Side-chain swaps in a nanobody against a YokE-like PH domain

The target is a YokE-like PH domain-containing protein from Enterococcaceae.

Target sequence: MNEKQLRNKIKNEVGVDLFTGLLKTVAPNISENDYIVSAFDCQHNTTKGSDLALVVATDTKILIATDRFFKKNDLQIINKSQITDMYTADSLFKKHLIIRTNNRTFKIVKIKQNKQLANLISAF

Starting nanobody, numbered sequentially: QVQLQESGGGLVQAGGSLRLSCVASGRISSLNAMVWFRQAPGKERKFVAAINSRLITYAESVKGRFTISRDNAKNTVHLQMNSLKPEDTAVYYCHSYDPSDREFYWGKGTQVTVSS

Backbone model:
């Protein structure tokens, strides 16, 4: 779908109105048959630093879109079956989401919509 | 269609222990996870611990002190809370997602108060 369609789908299914350009990166990977259970603005912390990000989760997968300065945006797709651990860590009263797979760790920080983090954890 | 009910809260001195329970009832056959959250006065709800068919997870602040477990025969999830600290004072809620109806459910909460 396109950016406008995804924004409306998130608003209808999750109740959050997101205005990030990263919707454009996620939208081609969401179909009408997907059901969105959570979505939130955040930052994706990697070995190269911390970049603006968008998390969108369906019943079956988590999509992490990351803004890349002067580069094409990054998209990571994690199927539910690939997740071996998922938890929060608190540092200086900020919530960090950790998602582990067999071969990677994803660290999501500065999460803006706390209800949506709760919904993500409960759905996965 | 799903009801969650917490119990086991109360007043305890620092260093003490409490055991919380969350009983699920109604159309629960598709539930496969339950999650504990807590909310201190004037604060937002924070993740504590989760259990599903594949994994158990804890917030860093409670690792080693809290243990989540389930009793499938009773549709109950427990949170054993040891070495309690005043900062553990909160209303504790259980939370679940039902993929069959695509709805999230909250319990009404149980108050835990840890005095110094």
């Amino acid at each position: 779908m396109n950016e406008k369609q995804l924004r409306n789908k998130i608003k209808n299914e999750v109740g959050v109105d997101l205005f990030t350009g990263l919707l454009k990166t996620v939208a081609p990977n969401i179909s009408e048959n997907d059901y969105i259970v959570s979505a939130f603005d955040c930052q994706h912390n990697t070995t190269k630093g911390s970049d603006l990000a968008l998390v969108v989760a369906t019943d079956t997968k988590i999509l992490i879109a990351t803004d890349r300065f002067f580069k094409k945006n990054d998209l990571q797709i994690i199927n539910k079956s690939q997740i071996t651990d998922m938890y929060t860590a608190d540092s200086l009263f900020k919530k960090h989401l950790i998602i582990r797979t067999n071969n990677r760790t994803f660290k999501i920080v500065k999460i803006k919509q706390n209800k949506q983090l709760a919904n993500l954890i409960s759905a996965f | 269609q799903v009801q969650l009910q917490e119990s086991g809260g109360g007043l305890v001195q620092a260093g003490g222990s409490l055991r919380l329970s969350c009983v699920a009832s109604g159309r629960i056959s598709s539930l496969n996870a339950m999650v504990w959250f807590r909310q201190a006065p004037g604060k937002e709800r924070k993740f504590v611990a989760a259990i599903n068919s594949r994994l158990i997870t804890y917030a860093e602040s409670v690792k080693g002190r809290f243990t989540i477990s389930r009793d499938n025969a009773k549709n109950t999830v427990h949170l054993q809370m040891n070495s309690l600290k005043p900062e553990d004072t909160a209303v504790y809620y259980c939370h679940s997602y039902d993929p069959s109806d695509r709805e999230f459910y909250w319990g009404k909460g149980t108050q835990v108060t840890v005095s110094s």

All structures and binding effects here are computed rather than measured, and may be mistaken.

Trial 1. What do I28T and T57D do to the starting nanobody, our first reference? Prediction: They weaken binding. The model finds no convincing pose. I28 in CDR1 has no stable contact, but T57 in CDR2 lies against target M86 and Y87 and hydrogen-bonds to the M86 backbone. Aspartate may be repelled by the target's neighboring D85.

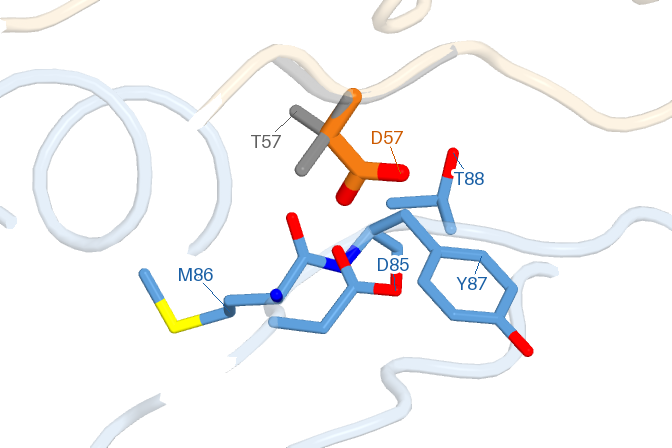
T57D overlaid on the earlier pose near target D85, M86 and Y87, with the old side chain gray, the new orange and the target blue. These views use one predicted model apiece and draw its polar contacts as dashes; only those that persist from model to model count as bonds in the text.

Trial 2. How about A59H in CDR2 with F104H in CDR3? Prediction: This is expected to be a stronger binder, and becomes the reference. Where alanine only grazes target T88, histidine reaches T88, A89 and D90, hydrogen-bonding to the last. H104 gives up phenylalanine's packing against target V37, N119 and A123, merely brushing N119. The gain plausibly comes from H59, though binder N32 and A33 also pick up contacts.

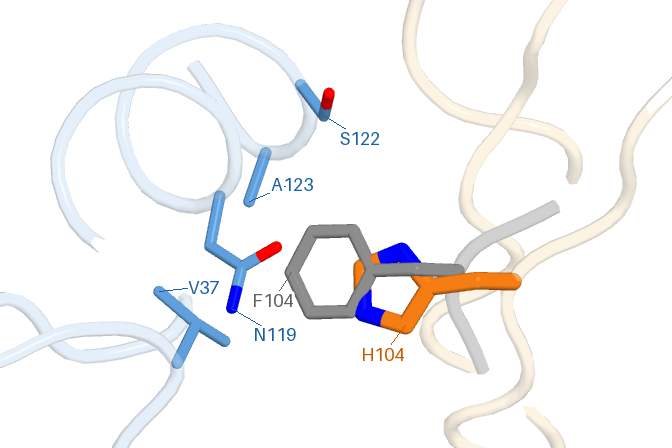
F104H beside target V37, N119, S122 and A123.

Trial 3. What follows from H59N and R102I? Prediction: Binding is greatly diminished. No reliable pose emerges. The shorter asparagine may not reproduce histidine's bond to target D90, while isoleucine removes a positive CDR3 side chain resting on target Y35.

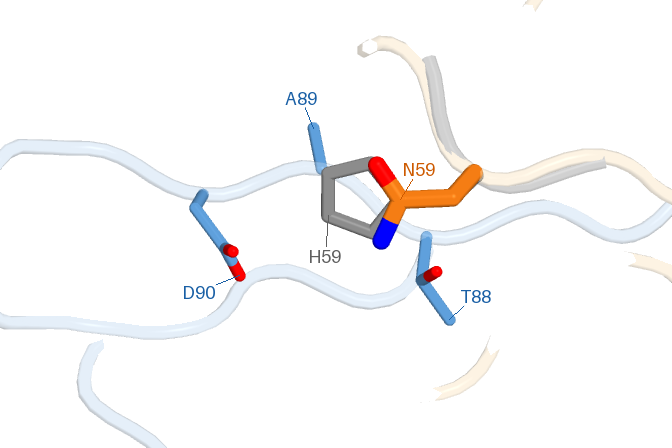
H59N overlaid on the earlier pose near target T88, A89 and D90.

Trial 4. And Y58F with Y97S? Prediction: The variant is far less likely to bind, by the model. Its placement is unresolved. Y58 in CDR2 only skims target Y87 and T88, whereas Y97 in CDR3 covers target V37, S122 and A123 and hydrogen-bonds to target D59. Serine is probably too small to do both jobs.

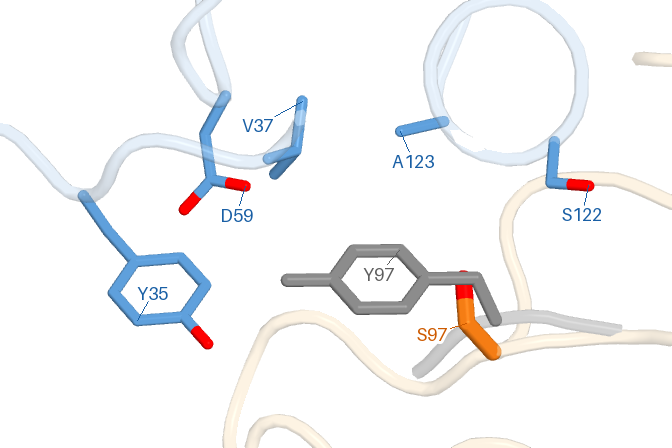
Y97S overlaid on the earlier pose near target V37, D59, S122 and A123.

Trial 5. What happens with R54P and R102L? Prediction: The result is a much poorer predicted binder. It has no dependable pose. R54 in CDR2 hydrogen-bonds to the backbone of target K80 and I83 and leans on S81. Proline cannot donate those bonds and may bend the loop. R102's charge and contact with target Y35 could matter too.

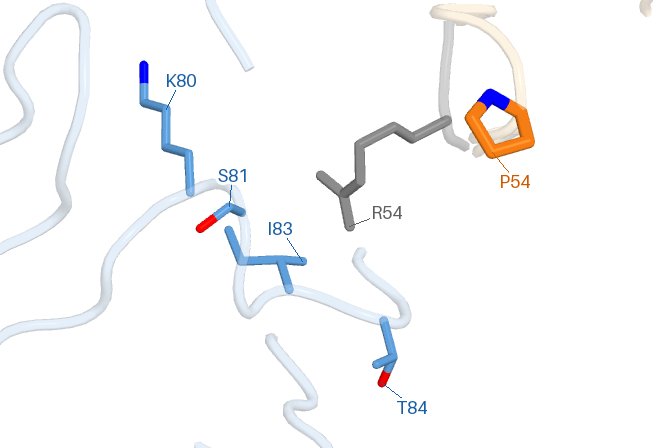
R54P overlaid on the earlier pose near target K80, S81 and I83.

Trial 6. How do Y97T and R102P fare in CDR3? Prediction: They sharply weaken binding. The model cannot settle on a complex. Threonine lacks tyrosine's broad ring and its reach to target D59, while proline replaces the arginine against target Y35 and constrains the backbone. Either could be responsible.

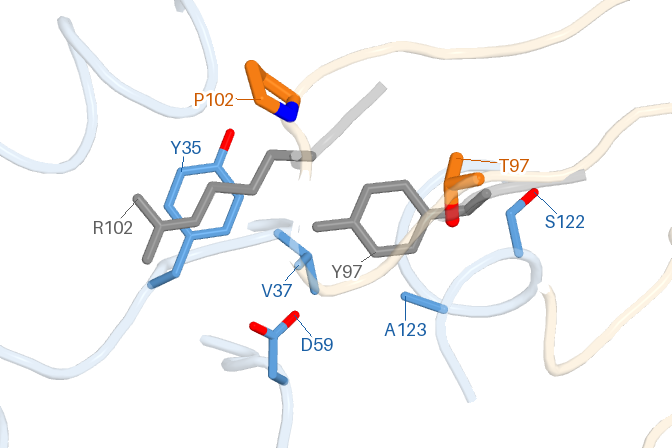
Y97T and R102P overlaid on the earlier pose near target Y35, V37 and D59.

Trial 7. What about A50V and H59W in CDR2? Prediction: This is expected to be a far weaker binder. No trustworthy pose appears. A50 already touches target F124, so valine may crowd it. Tryptophan may likewise be unable to sit along target T88 and A89 while bonding to D90, as histidine does.

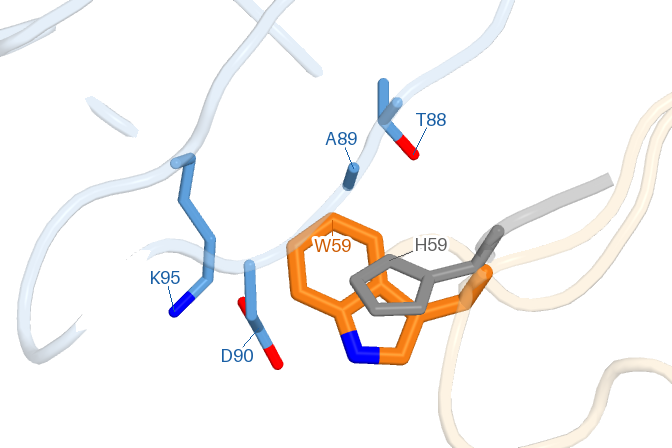
H59W with target T88, A89, D90 and K95.

Trial 8. Where do N32F and H59T lead? Prediction: Binding is heavily diminished. The docking is uncertain. N32 in CDR1 hydrogen-bonds to the backbone of target S122 and A123, which a phenylalanine side chain cannot do. Threonine at 59 probably falls short of target D90.

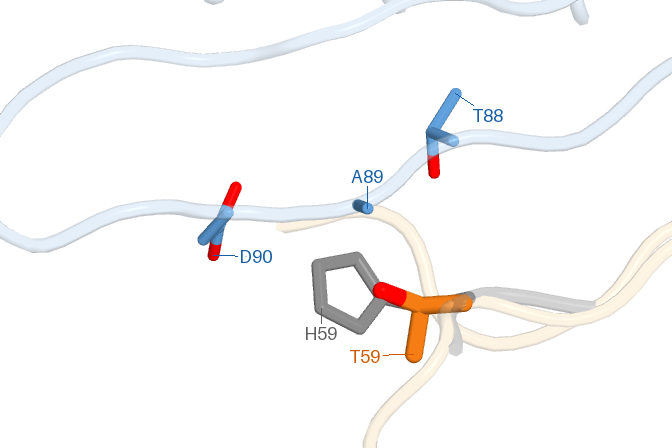
H59T overlaid on the earlier pose near target T88, A89 and D90.

Trial 9. What is the effect of T57S and H104F? Prediction: The pair boosts binding, and both swaps enter the reference. Serine loses threonine's contact with target F124, but keeps the M86 backbone bond and adds a hydrogen bond to D85. The restored phenylalanine lies against N119, S122 and A123 on a target helix that histidine only brushes. Both changes plausibly help, despite lost contacts at binder N32 and A33.

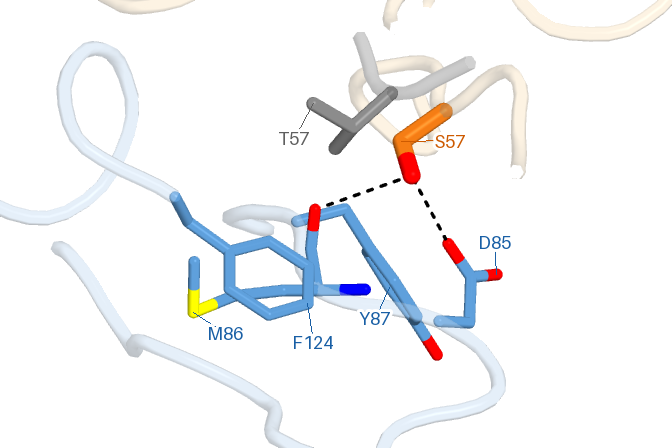
T57S beside target D85, M86, Y87 and F124.

Trial 10. How does the nanobody respond to Y58V and F104L? Prediction: It is much less likely to bind, by the model. A credible pose is missing. Leucine may cover target N119, S122 and A123 less well than a flat ring. Y58 hardly meets target Y87, but its ring might support the nanobody's own fold.

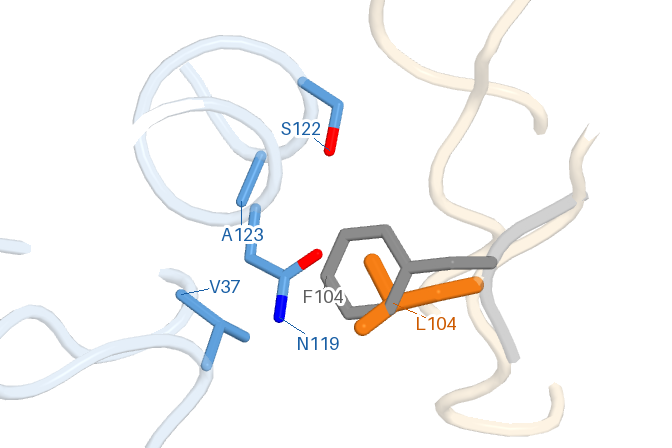
F104L with target V37, N119, S122 and A123.

Trial 11. What comes of L55I and Y58F in CDR2? Prediction: They make a better predicted binder, our new reference. Isoleucine retains leucine's contacts with target T84 and F124 and adds D85, perhaps because its branched shape suits this strand. F58 skims target Y87 just as tyrosine does. Its tolerance here points to Y97S as the likelier problem in trial 4.

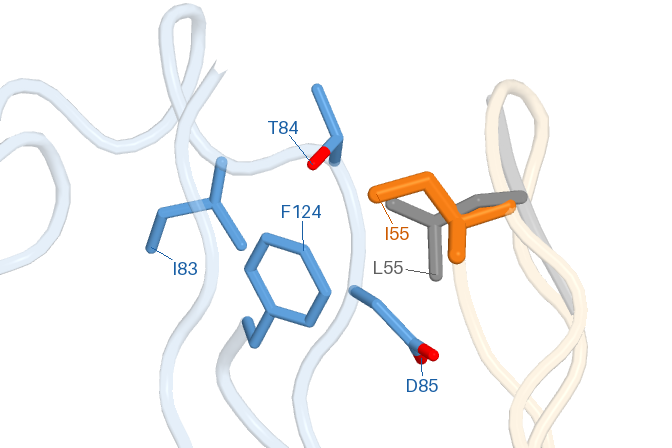
L55I beside target T84, D85 and F124.

Trial 12. And S57I with F104H? Prediction: These swaps greatly weaken binding. Isoleucine touches target M86 and F124 but forfeits serine's hydrogen bonds to D85 and the M86 backbone. Histidine only grazes target N119 and S122, and binder V35 and F47 lose contacts too. Since F104H belongs to trial 2's predicted improvement, the missing hydroxyl at 57 is the stronger suspect.

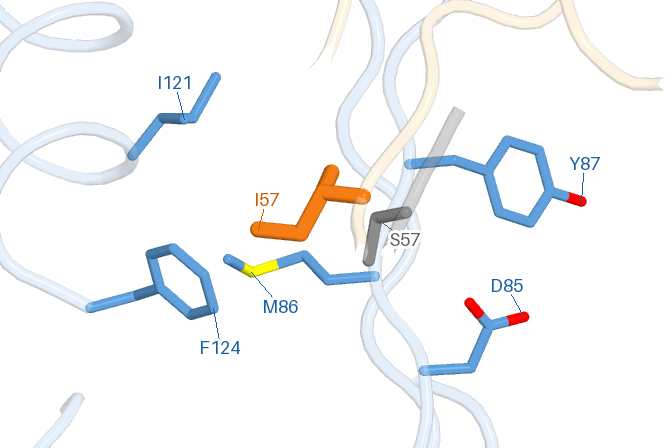
S57I beside target D85, M86 and F124.

Trial 13. What do I55T and I56T bring to CDR2? Prediction: The variant is expected to be a weaker binder. T55 keeps only a faint contact with target T84, losing D85 and F124, while position 56 skims target D85 either way. Binder R54 also loses its bond to target K80, though it and N52 gain bonds to the target's F124 backbone. Reduced hydrophobic packing at 55 probably explains the decline.

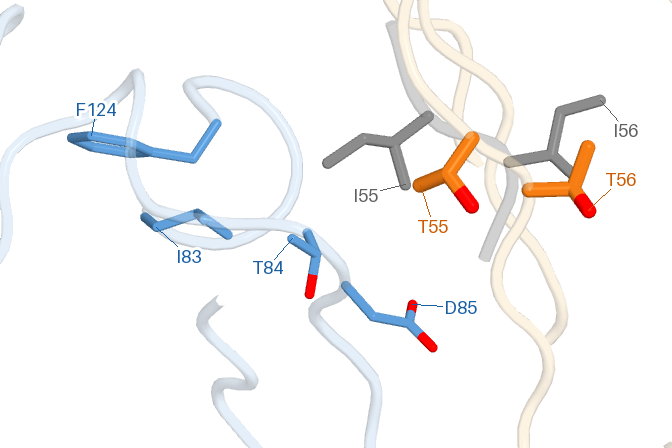
I55T and I56T near target T84, D85 and F124.

Trial 14. What if we make S57D and H59A? Prediction: Binding is severely diminished. The model offers no firm pose. Alanine cannot make histidine's bond to target D90, but the starting design docks with it. That casts suspicion on aspartate, which replaces a hydrogen-bond donor to target D85 with a like charge, echoing trial 1.

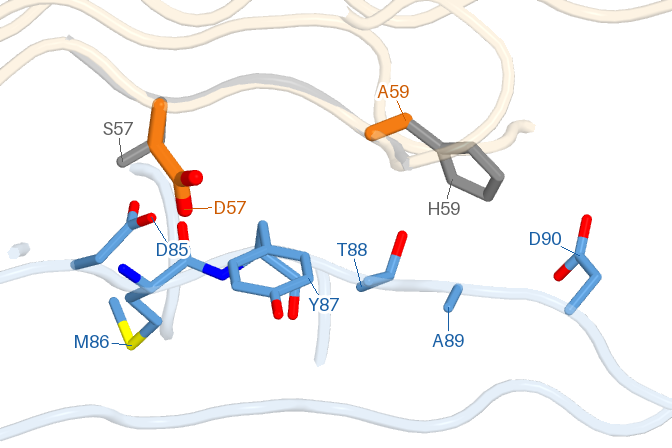
S57D and H59A overlaid on the earlier pose near target D85, M86 and D90.

Trial 15. How about I56R and F58V? Prediction: This is a far poorer predicted binder. Arginine loses isoleucine's marginal contact with target D85, and valine still skims target Y87, so these contacts explain little. Binder I55 loses target F124, and E60 loses its backbone bond to target T88, hinting at a shift around CDR2.

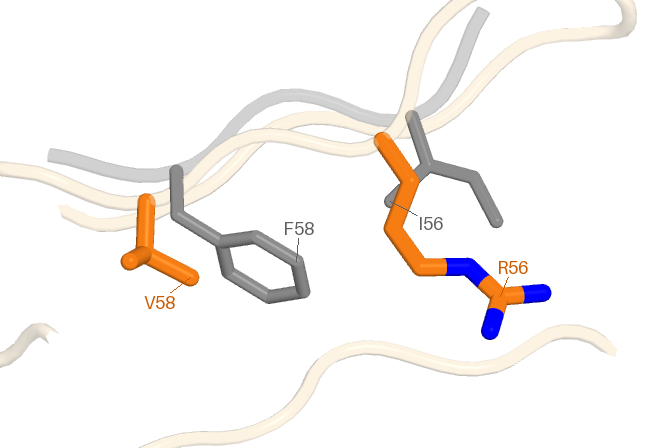
I56R and F58V, with no target residue close enough to draw.

Trial 16. What results from N32S and R102G? Prediction: They weaken binding substantially. No clear pose is found. N32 only grazes target F124 in this reference, but R102 rests on target Y35 and forms a salt bridge with target D59. Glycine removes both interactions and may loosen CDR3.

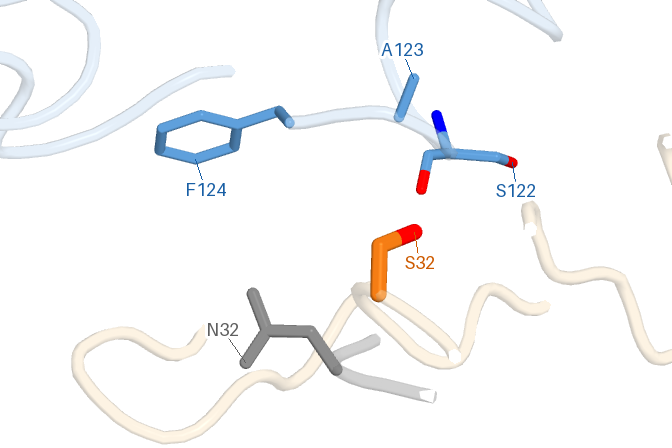
N32S overlaid on the earlier pose near target S122, A123 and F124.

The best design comes from trial 11 and carries L55I, T57S, Y58F and A59H. It has a confidently modelled interface and is expected to be a much stronger binder than the start.

Final sequence: QVQLQESGGGLVQAGGSLRLSCVASGRISSLNAMVWFRQAPGKERKFVAAINSRIISFHESVKGRFTISRDNAKNTVHLQMNSLKPEDTAVYYCHSYDPSDREFYWGKGTQVTVSS

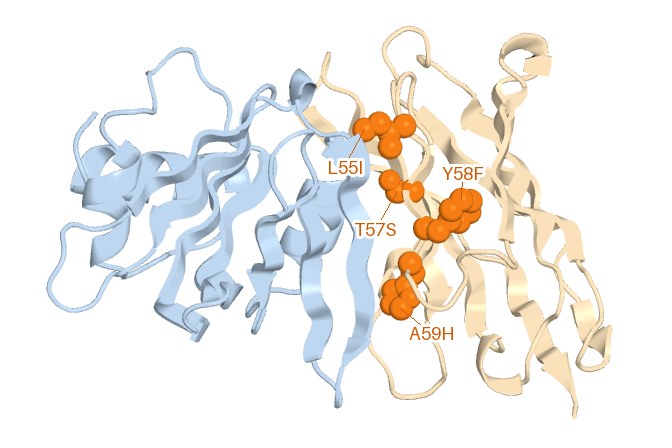
The final complex, with the target pale blue, the binder pale orange and side chains differing from the start as orange spheres.

What does this target want? Along its strand from T84 to D90, the predictions favor a branched hydrophobe at binder 55, a small hydroxyl at 57 for target D85 and M86, and histidine at 59 for target D90. Binder R54 adds backbone bonds nearby, and a ring is preferred at 58 despite its slight contact.

Against the target's last helix, they favor aromatics at binder 97 and 104, with Y97 and R102 also engaging target D59. Binder V35, F37, F47 and W106 supply further packing, while E44 and K46 pair with target K95 and D90, though none of these six is varied.

The predictions argue against acidic or bulky hydrophobic residues at binder 57, small ones at 97, valine at 58, and replacing R54, H59 or R102. Because every trial combines two swaps, these preferences remain inferences.